# Designing a minibinder against UPF0340 protein SUBVAR_06114

Target sequence: MELSELTAQARRATEELLEAAHLETGDIFVVGCSSSEITGGRIGHHSSMEAAAAVLAGVLPPLQEQGVYLAAQCCEHLNRAIVLEREVAKTYGYQIVAAIPQPHAGGSWATNCWHTFQDPVLVEEVQAAAGMDIGGTLIGMHLRRVAVPVRLSIDHIGQAILLCARTRPPFIGGARAVYSEEEPR

Starting binder: SKEERERERKERYIEQTVVQGRALGASDEEVRKAKKTAETMSEKDAREYMRKFLAAYQAKLKLKR

A model of the two together, with the target as the first chain:
């Protein structure tokens, strides 16, 4: 698959999820991305870094247009920690942790984001408002409750399985709980 | 040094955005010219320059969709 096709798929997926999730300016959008799953575990015409860069080229612009912050998940070698802009970590009050993602420890996706972000840092976890899992990267630990699956028009980025989620507030209970305001007439 | 760290960050950013530009449909000649121009700038100016470069190709990709 050509890099431009990966970019188009990633952009389309991001745009569709943003439409479904009704995010607000300042929300966090988490993406986990396995470059090896995108290529089917084999590097054909493009490197893992090139595949990740193509995905990022599709993901980042729609998020920026809506003022939504990208949170990029590392691989398990860095405990699936999150690459985030320092200003976002500061705004949300996340503790910054020490490490710098590398292709072999953090992964190509996180490394690409690290190199692209203005002032990148790592944090251990976030509570993202929505997210995309590209290749079975298990983003659930970084979604705020309650994660709600979203089916898009596409279900793969390259060969990688695409899973998407929006979130909703958890219900709190009790016999008198009300979950919507009075309906207008 | 501070200057070396700034230069390294700038070089990494330019290299990443060159790859992103190719993925968006920029030709090898177009990305080479953009890289050469950005390399003459401060990190701050290079980032703004490359962001505008990518935006032009993002608009072209949108029209093809």
């Amino acid at each position: 698959m050509e890099l431009s096709e990966l970019t188009a798929q990633a952009r389309r997926a991001t745009e569709e999820l943003l439409e479904a999730a009704h995010l607000e300016t300042g929300d966090i959008f988490v993406v986990g991305c396995s470059s090896s799953e995108i290529t089917g575990g084999r590097i054909g015409h493009h490197s893992s870094m090139e595949a990740a860069a193509a995905v990022l080229a599709g993901v980042l612009p729609p998020l920026q247009e809506q003022g939504v912050y990208l949170a990029a998940q590392c691989c398990e070698h860095l405990n699936r920690a999150i690459v985030l802009e320092r200003e976002v970590a500061k705004t949300y009050g996340y503790q910054i942790v020490a490490a710098i993602p590398q292709p072999h420890a953090g992964g190509s996706w996180a490394t690409n984001c690290w190199h692209t972000f203005q002032d990148p840092v790592l944090v251990e976890e976030v509570q993202a408002a929505a997210g995309m899992d590209i290749g079975g990267t298990l983003i659930g630990m970084h979604l705020r409750r309650v994660a709600v699956p979203v089916r898009l028009s596409i279900d793969h980025i390259g060969q990688a399985i695409l899973l998407c989620a929006r979130t909703r507030p958890p219900f709190i209970g009790g016999a008198r709980a009300v979950y919507s305001e009075e309906e207008p007439r | 040094s501070k200057e070396e760290r700034e230069r390294e960050r700038k070089e990494r950013y330019i290299e990443q955005t060159v790859v992103q530009g190719r993925a968006l449909g920029a030709s090898d000649e177009e990305v080479r010219k953009a890289k050469k121009t950005a390399e003459t700038m401060s990190e701050k100016d290079a980032r703004e320059y490359m962001r505008k470069f990518l935006a032009a190709y993002q608009a072209k990709l949108k029209l093809k969709r």

The structures and outcomes described here are computed by a structural model: they are plausible predictions that no experiment has verified.

## Helix 3 and its target partners

Step 1. In the starting template, binder Q58 rests against target P61, and binder K62 lies near the similarly charged target R11. What do Q58N and K62D do together?

Prediction: They stabilize the complex, and this variant becomes the template. N58 keeps the P61 contact and hydrogen-bonds to target R11 and the backbone of target A57, while D62 only grazes R11. Binder A23 gains a backbone hydrogen bond with target S4. The new bonds may explain the gain, though neither substitution is tested alone.

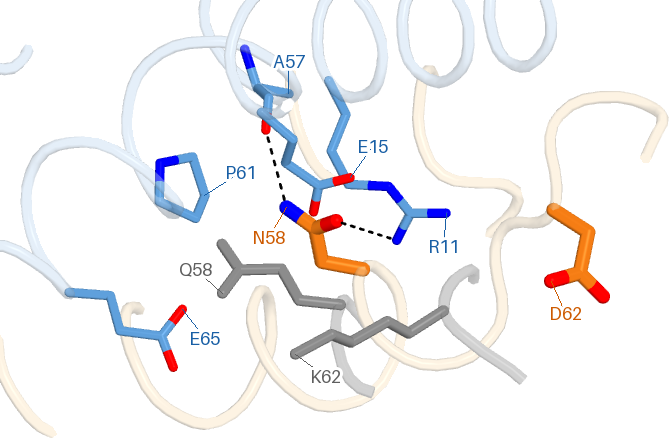
Q58N and K62D near target R11, A57 and P61, with old side chains gray, new ones orange and target residues blue. Dashes in these pictures mark polar contacts in a single prediction; the text follows the consensus of the predictions, so the two can differ.

Step 2. Binder R47 hydrogen-bonds to the backbone of target T116 and F117 and leans on Q118; binder L63 has no lasting target contact. How does R47K with L63A fare?

Prediction: The variant binds far worse, so the template stays. The model cannot place it reliably. Lysine may be unable to reproduce arginine's backbone bonds, but L63A could also contribute.

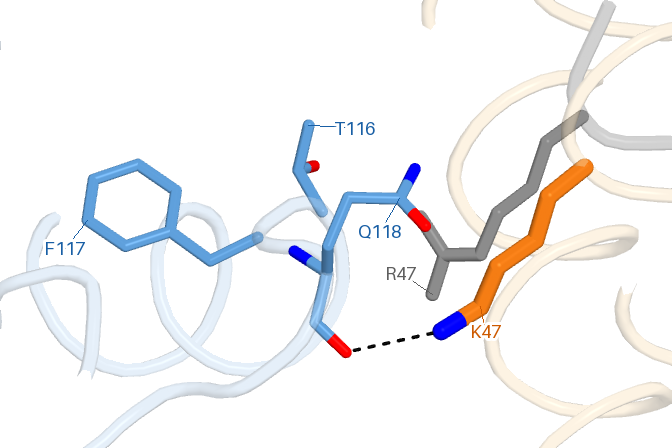
R47K beside target T116, F117 and Q118.

Step 3. Binder R12 touches target H115, while binder N58 bonds to target R11 and A57. What follows from R12T and N58D?

Prediction: The pair is harmful and is dropped, with no dependable structure to inspect. Aspartate lacks asparagine's side-chain hydrogen-bond donor, which is one possible cause.

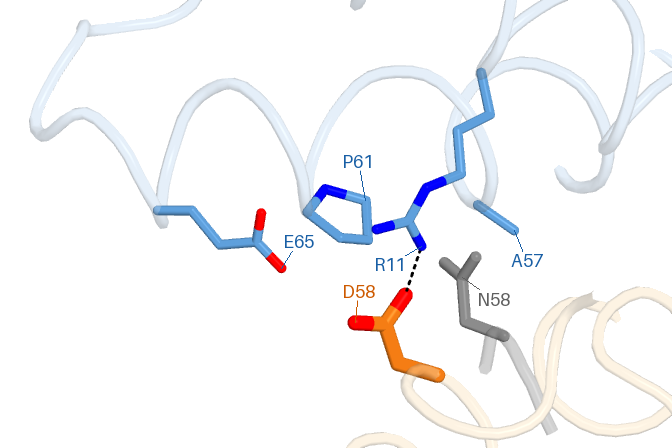
N58D with target R11, A57, P61 and E65.

## Helices 1 and 3 across the target surface

Step 4. Binder Q20 lies against target A53 and A57 and hydrogen-bonds to T116. What if Q20F is combined with N58E, at the binder position that contacts target R11, A57 and P61?

Prediction: The complex is strongly destabilized, and neither substitution is kept. The binder's placement is uncertain. A rigid ring might crowd the target helix, or the longer, charged glutamate might disrupt the bonds at position 58.

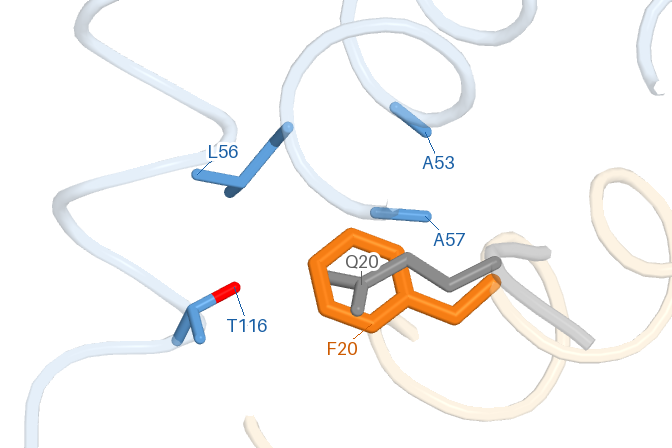
Q20F facing target A53, L56, A57 and T116.

Step 5. Binder Q16 hydrogen-bonds to target N112 and sits against both N112 and H115; binder R47 holds the target backbone at T116 and F117. What comes of shortening both, with Q16N and R47T?

Prediction: Much worse binding is expected, leaving the template unchanged. No trustworthy arrangement emerges, but the shorter side chains may simply fail to reach their partners.

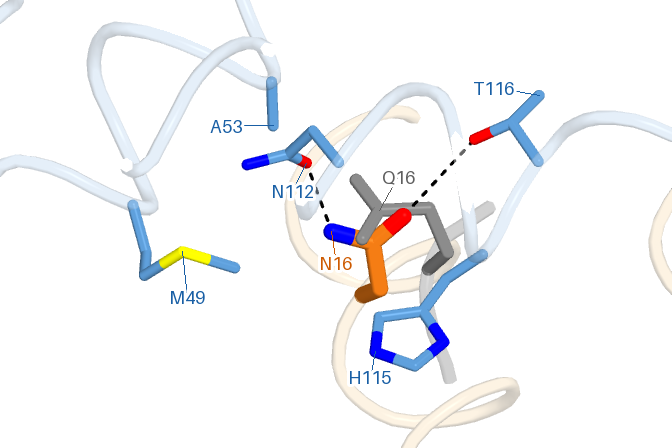
Q16N near target N112, H115 and T116.

Step 6. Binder D62 only brushes target R11, and its neighbor L63 makes no consistent target contact. What is the effect of D62F with L63I?

Prediction: Together they destabilize the complex and are set aside. The variant has no well-defined position on the target, and the sparse original contacts do not explain the loss.

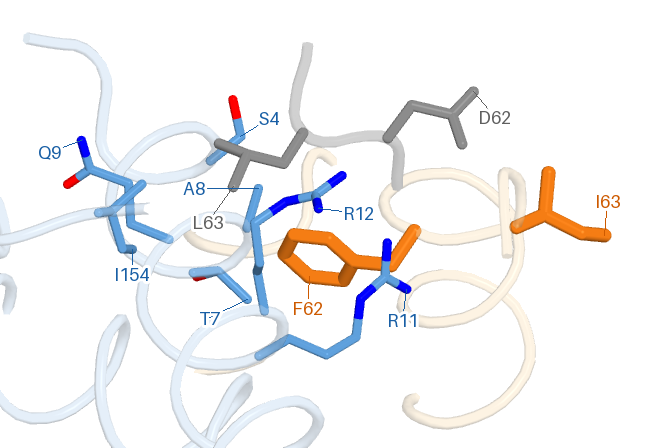
D62F and L63I laid onto the earlier design's pose, near target T7, A8, R11 and R12.

Step 7. Binder R12 rests on target H115, whereas binder L63 has no regular partner on the target. How does the complex respond to R12H and L63Q?

Prediction: The pair is harmless but offers no clear gain, so the template stands. H12 still meets H115, and Q63 remains unengaged. Binder A23 picks up a contact with target L3, while binder N58 loses its bond to the target A57 backbone.

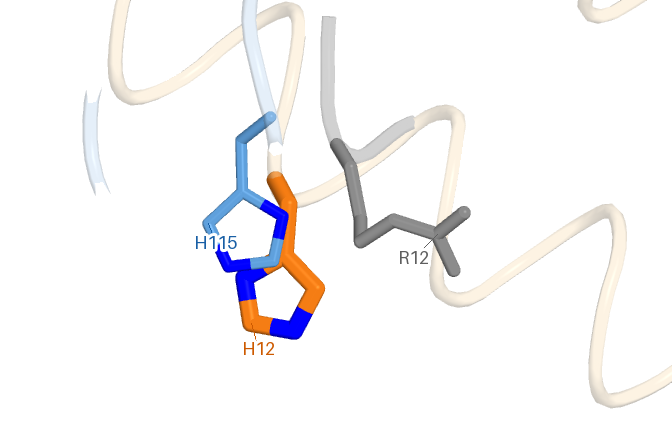
R12H next to target H115.

Step 8. Binder Q16 lies against target N112 and H115, with a hydrogen bond to N112. What happens when Q16I makes this side chain nonpolar?

Prediction: The design binds far better and becomes the template. I16 touches the same residues without the hydrogen bond, which suggests that a compact hydrophobic group suits this patch better than an amide.

Contacts also change elsewhere. Binder A23 gains target L3 but loses its bond to S4, binder L24 leaves target T7, and binder N58 loses a hydrogen bond to target R11. Binder R65 moves near the like charge of R11.

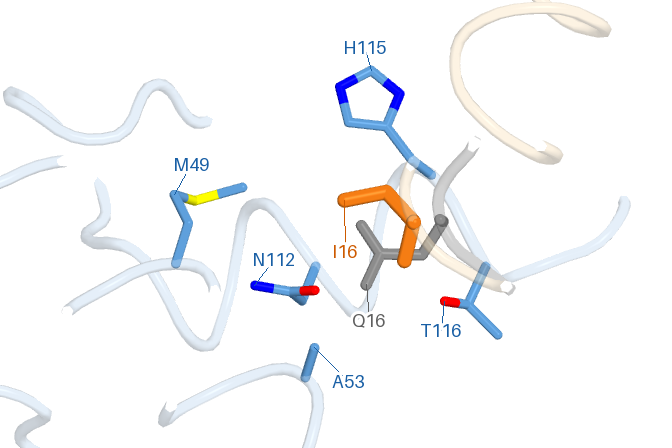
Q16I among target M49, A53, N112, H115 and T116.

Step 9. Binder Q20 contacts target A53 and A57 and bonds to T116. In this template, binder D62 forms a salt bridge with target R11 but sits near the negative target E15. What do Q20M and D62K bring?

Prediction: The combination is helpful, and both substitutions enter the template. M20 gives up the T116 bond and lies across target A53, L56 and A57. K62 rests against R11 despite their shared charge and forms a salt bridge with target E65, while binder N58 regains its hydrogen bond to R11. Flexible, nonpolar methionine plausibly suits the alanine and leucine surface, but its contribution cannot be separated from the lysine's.

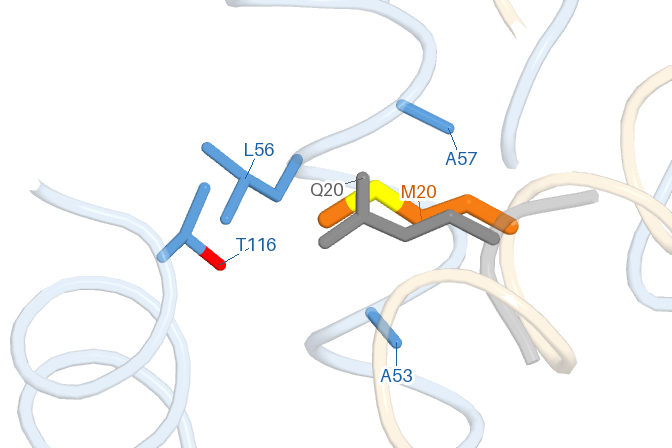
Q20M with target A53, L56, A57 and T116.

## Around target H115 and the adjoining loop

Step 10. Binder R47 now hydrogen-bonds to the backbone of target H115, T116 and F117 and touches Q118. Binder R12 also contacts H115. Where do R12M and R47K lead?

Prediction: They greatly destabilize the complex and are not carried forward. M12 preserves the H115 contact, but K47 bonds only to the F117 backbone. The thinner bonding at position 47 is the more visible suspect.

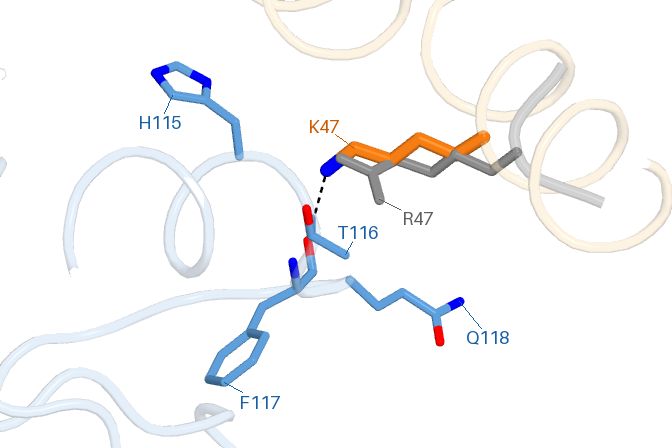
R47K beside target H115, T116, F117 and Q118.

Step 11. With binder R47 again bonded to the target backbone from H115 to F117, what does R47K do alone?

Prediction: Binding is modelled as worse, so arginine stays. K47 bonds to the backbone of target Q118 instead. Both residues are positive, so the difference probably lies in arginine's broad guanidinium group, which can span neighboring carbonyls more readily than lysine's amine.

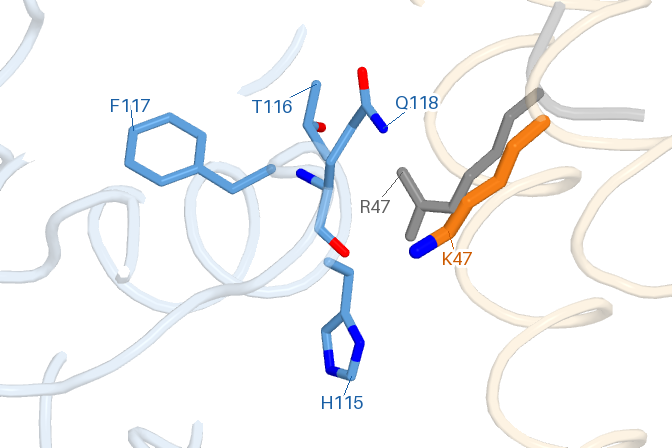
R47K and the target stretch from H115 to Q118.

Step 12. Next to binder R47 and its bonds to the target backbone sits binder E48, which has no persistent target contact. What if E48K accompanies R47K?

Prediction: This pair is very harmful, and the template is retained. K47 merely skims target F117 and Q118, and K48 finds no steady partner. Losing the backbone bonds likely accounts for part of the damage.

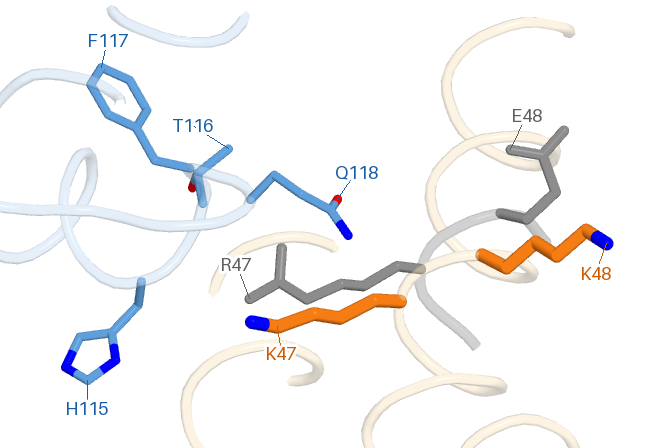
R47K and E48K near target H115, T116, F117 and Q118.

Step 13. Binder E48 does not steadily touch the target. What is the result of E48K by itself?

Prediction: The variant binds much worse and is discarded. K48 makes no lasting contact either, yet the binder shifts. Its Y13 moves from target T116 to H115, its I16 reaches target M49, and its M50 meets target H115. Binder A23 loses target L3, and binder R47 loses its bond to the H115 backbone. The charge reversal may act indirectly, perhaps by disturbing electrostatic interactions within the binder.

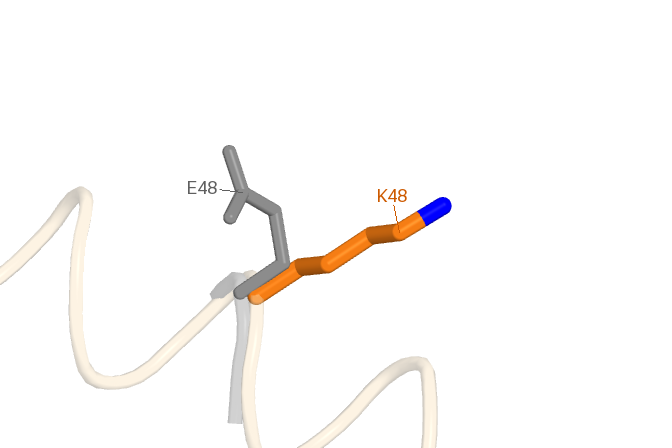
E48K with the old binder laid onto the new pose and no target residue close enough to be drawn.

Step 14. Binder R65, at the end of the chain, has no stable target contact in this template, while binder R47 bonds to target H115, T116 and F117. How does R47K perform alongside R65Q?

Prediction: The complex is destabilized, so both are left out. K47 again bonds only to the target Q118 backbone, and Q65 stays unengaged. The resemblance to R47K alone points to the missing arginine as the likely cause.

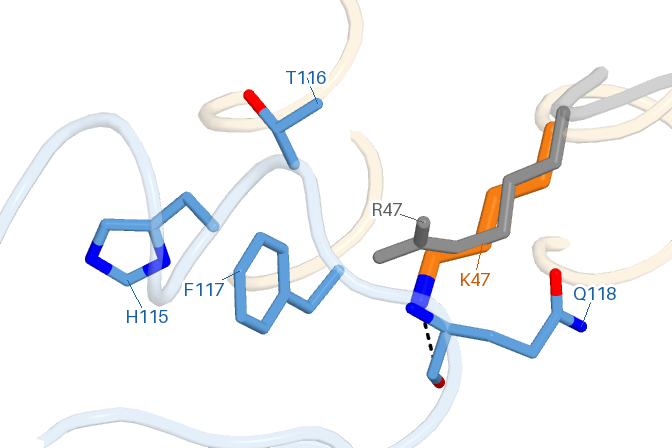
R47K shown with target H115, T116, F117 and Q118.

Step 15. Binder R12 lies against target H115. What does R12M do on its own?

Prediction: It is harmless, with binding about unchanged, and the template keeps R12. M12 maintains the H115 contact, which apparently needs no positive charge.

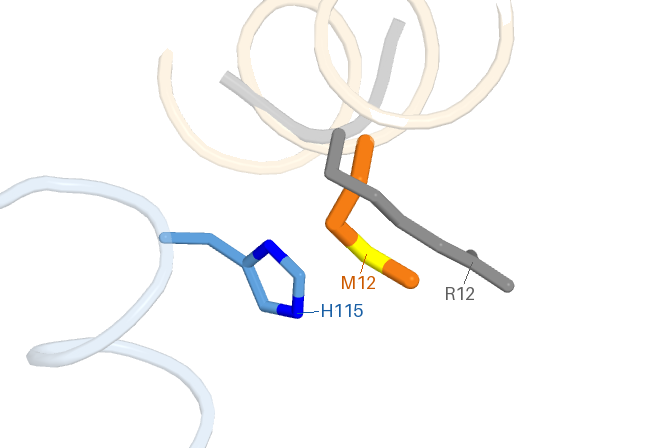
R12M beside target H115.

## The interface as a whole

The best design is the template from step 9, which is predicted to bind far better than the starting binder. It carries Q16I, Q20M and Q58N, with position 62 back to its original lysine.

Final binder: SKEERERERKERYIEITVVMGRALGASDEEVRKAKKTAETMSEKDAREYMRKFLAAYNAKLKLKR

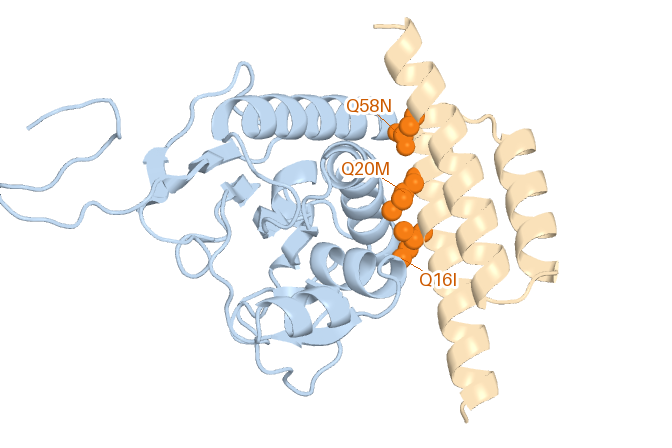
The whole final complex, with the target pale blue, the binder pale orange and side chains that differ from the start as orange spheres.

On binder helix 1, the predictions favor a largely nonpolar face. Isoleucine at 16, against target N112 and H115, has the clearest support. Methionine at 20 covers target A53, L56 and A57, although its benefit is seen only together with D62K. Binder Y13, V19, A23 and L24 complete this face but are never varied, and position 12 tolerates histidine or methionine.

On binder helix 3, they favor specific polar contacts: arginine at 47 for the target backbone from H115 to F117, asparagine at 58 beside target R11 and P61, and, in company with M20, lysine at 62 within reach of target E65.

The predictions argue most directly against lysine at binder positions 47 and 48, even though E48 has no steady contact with the target. Acidic residues at 58, phenylalanine at 20 or 62, and shorter polar residues at 16 or 47 also call for caution, though each appears only in a pair of substitutions predicted to be harmful.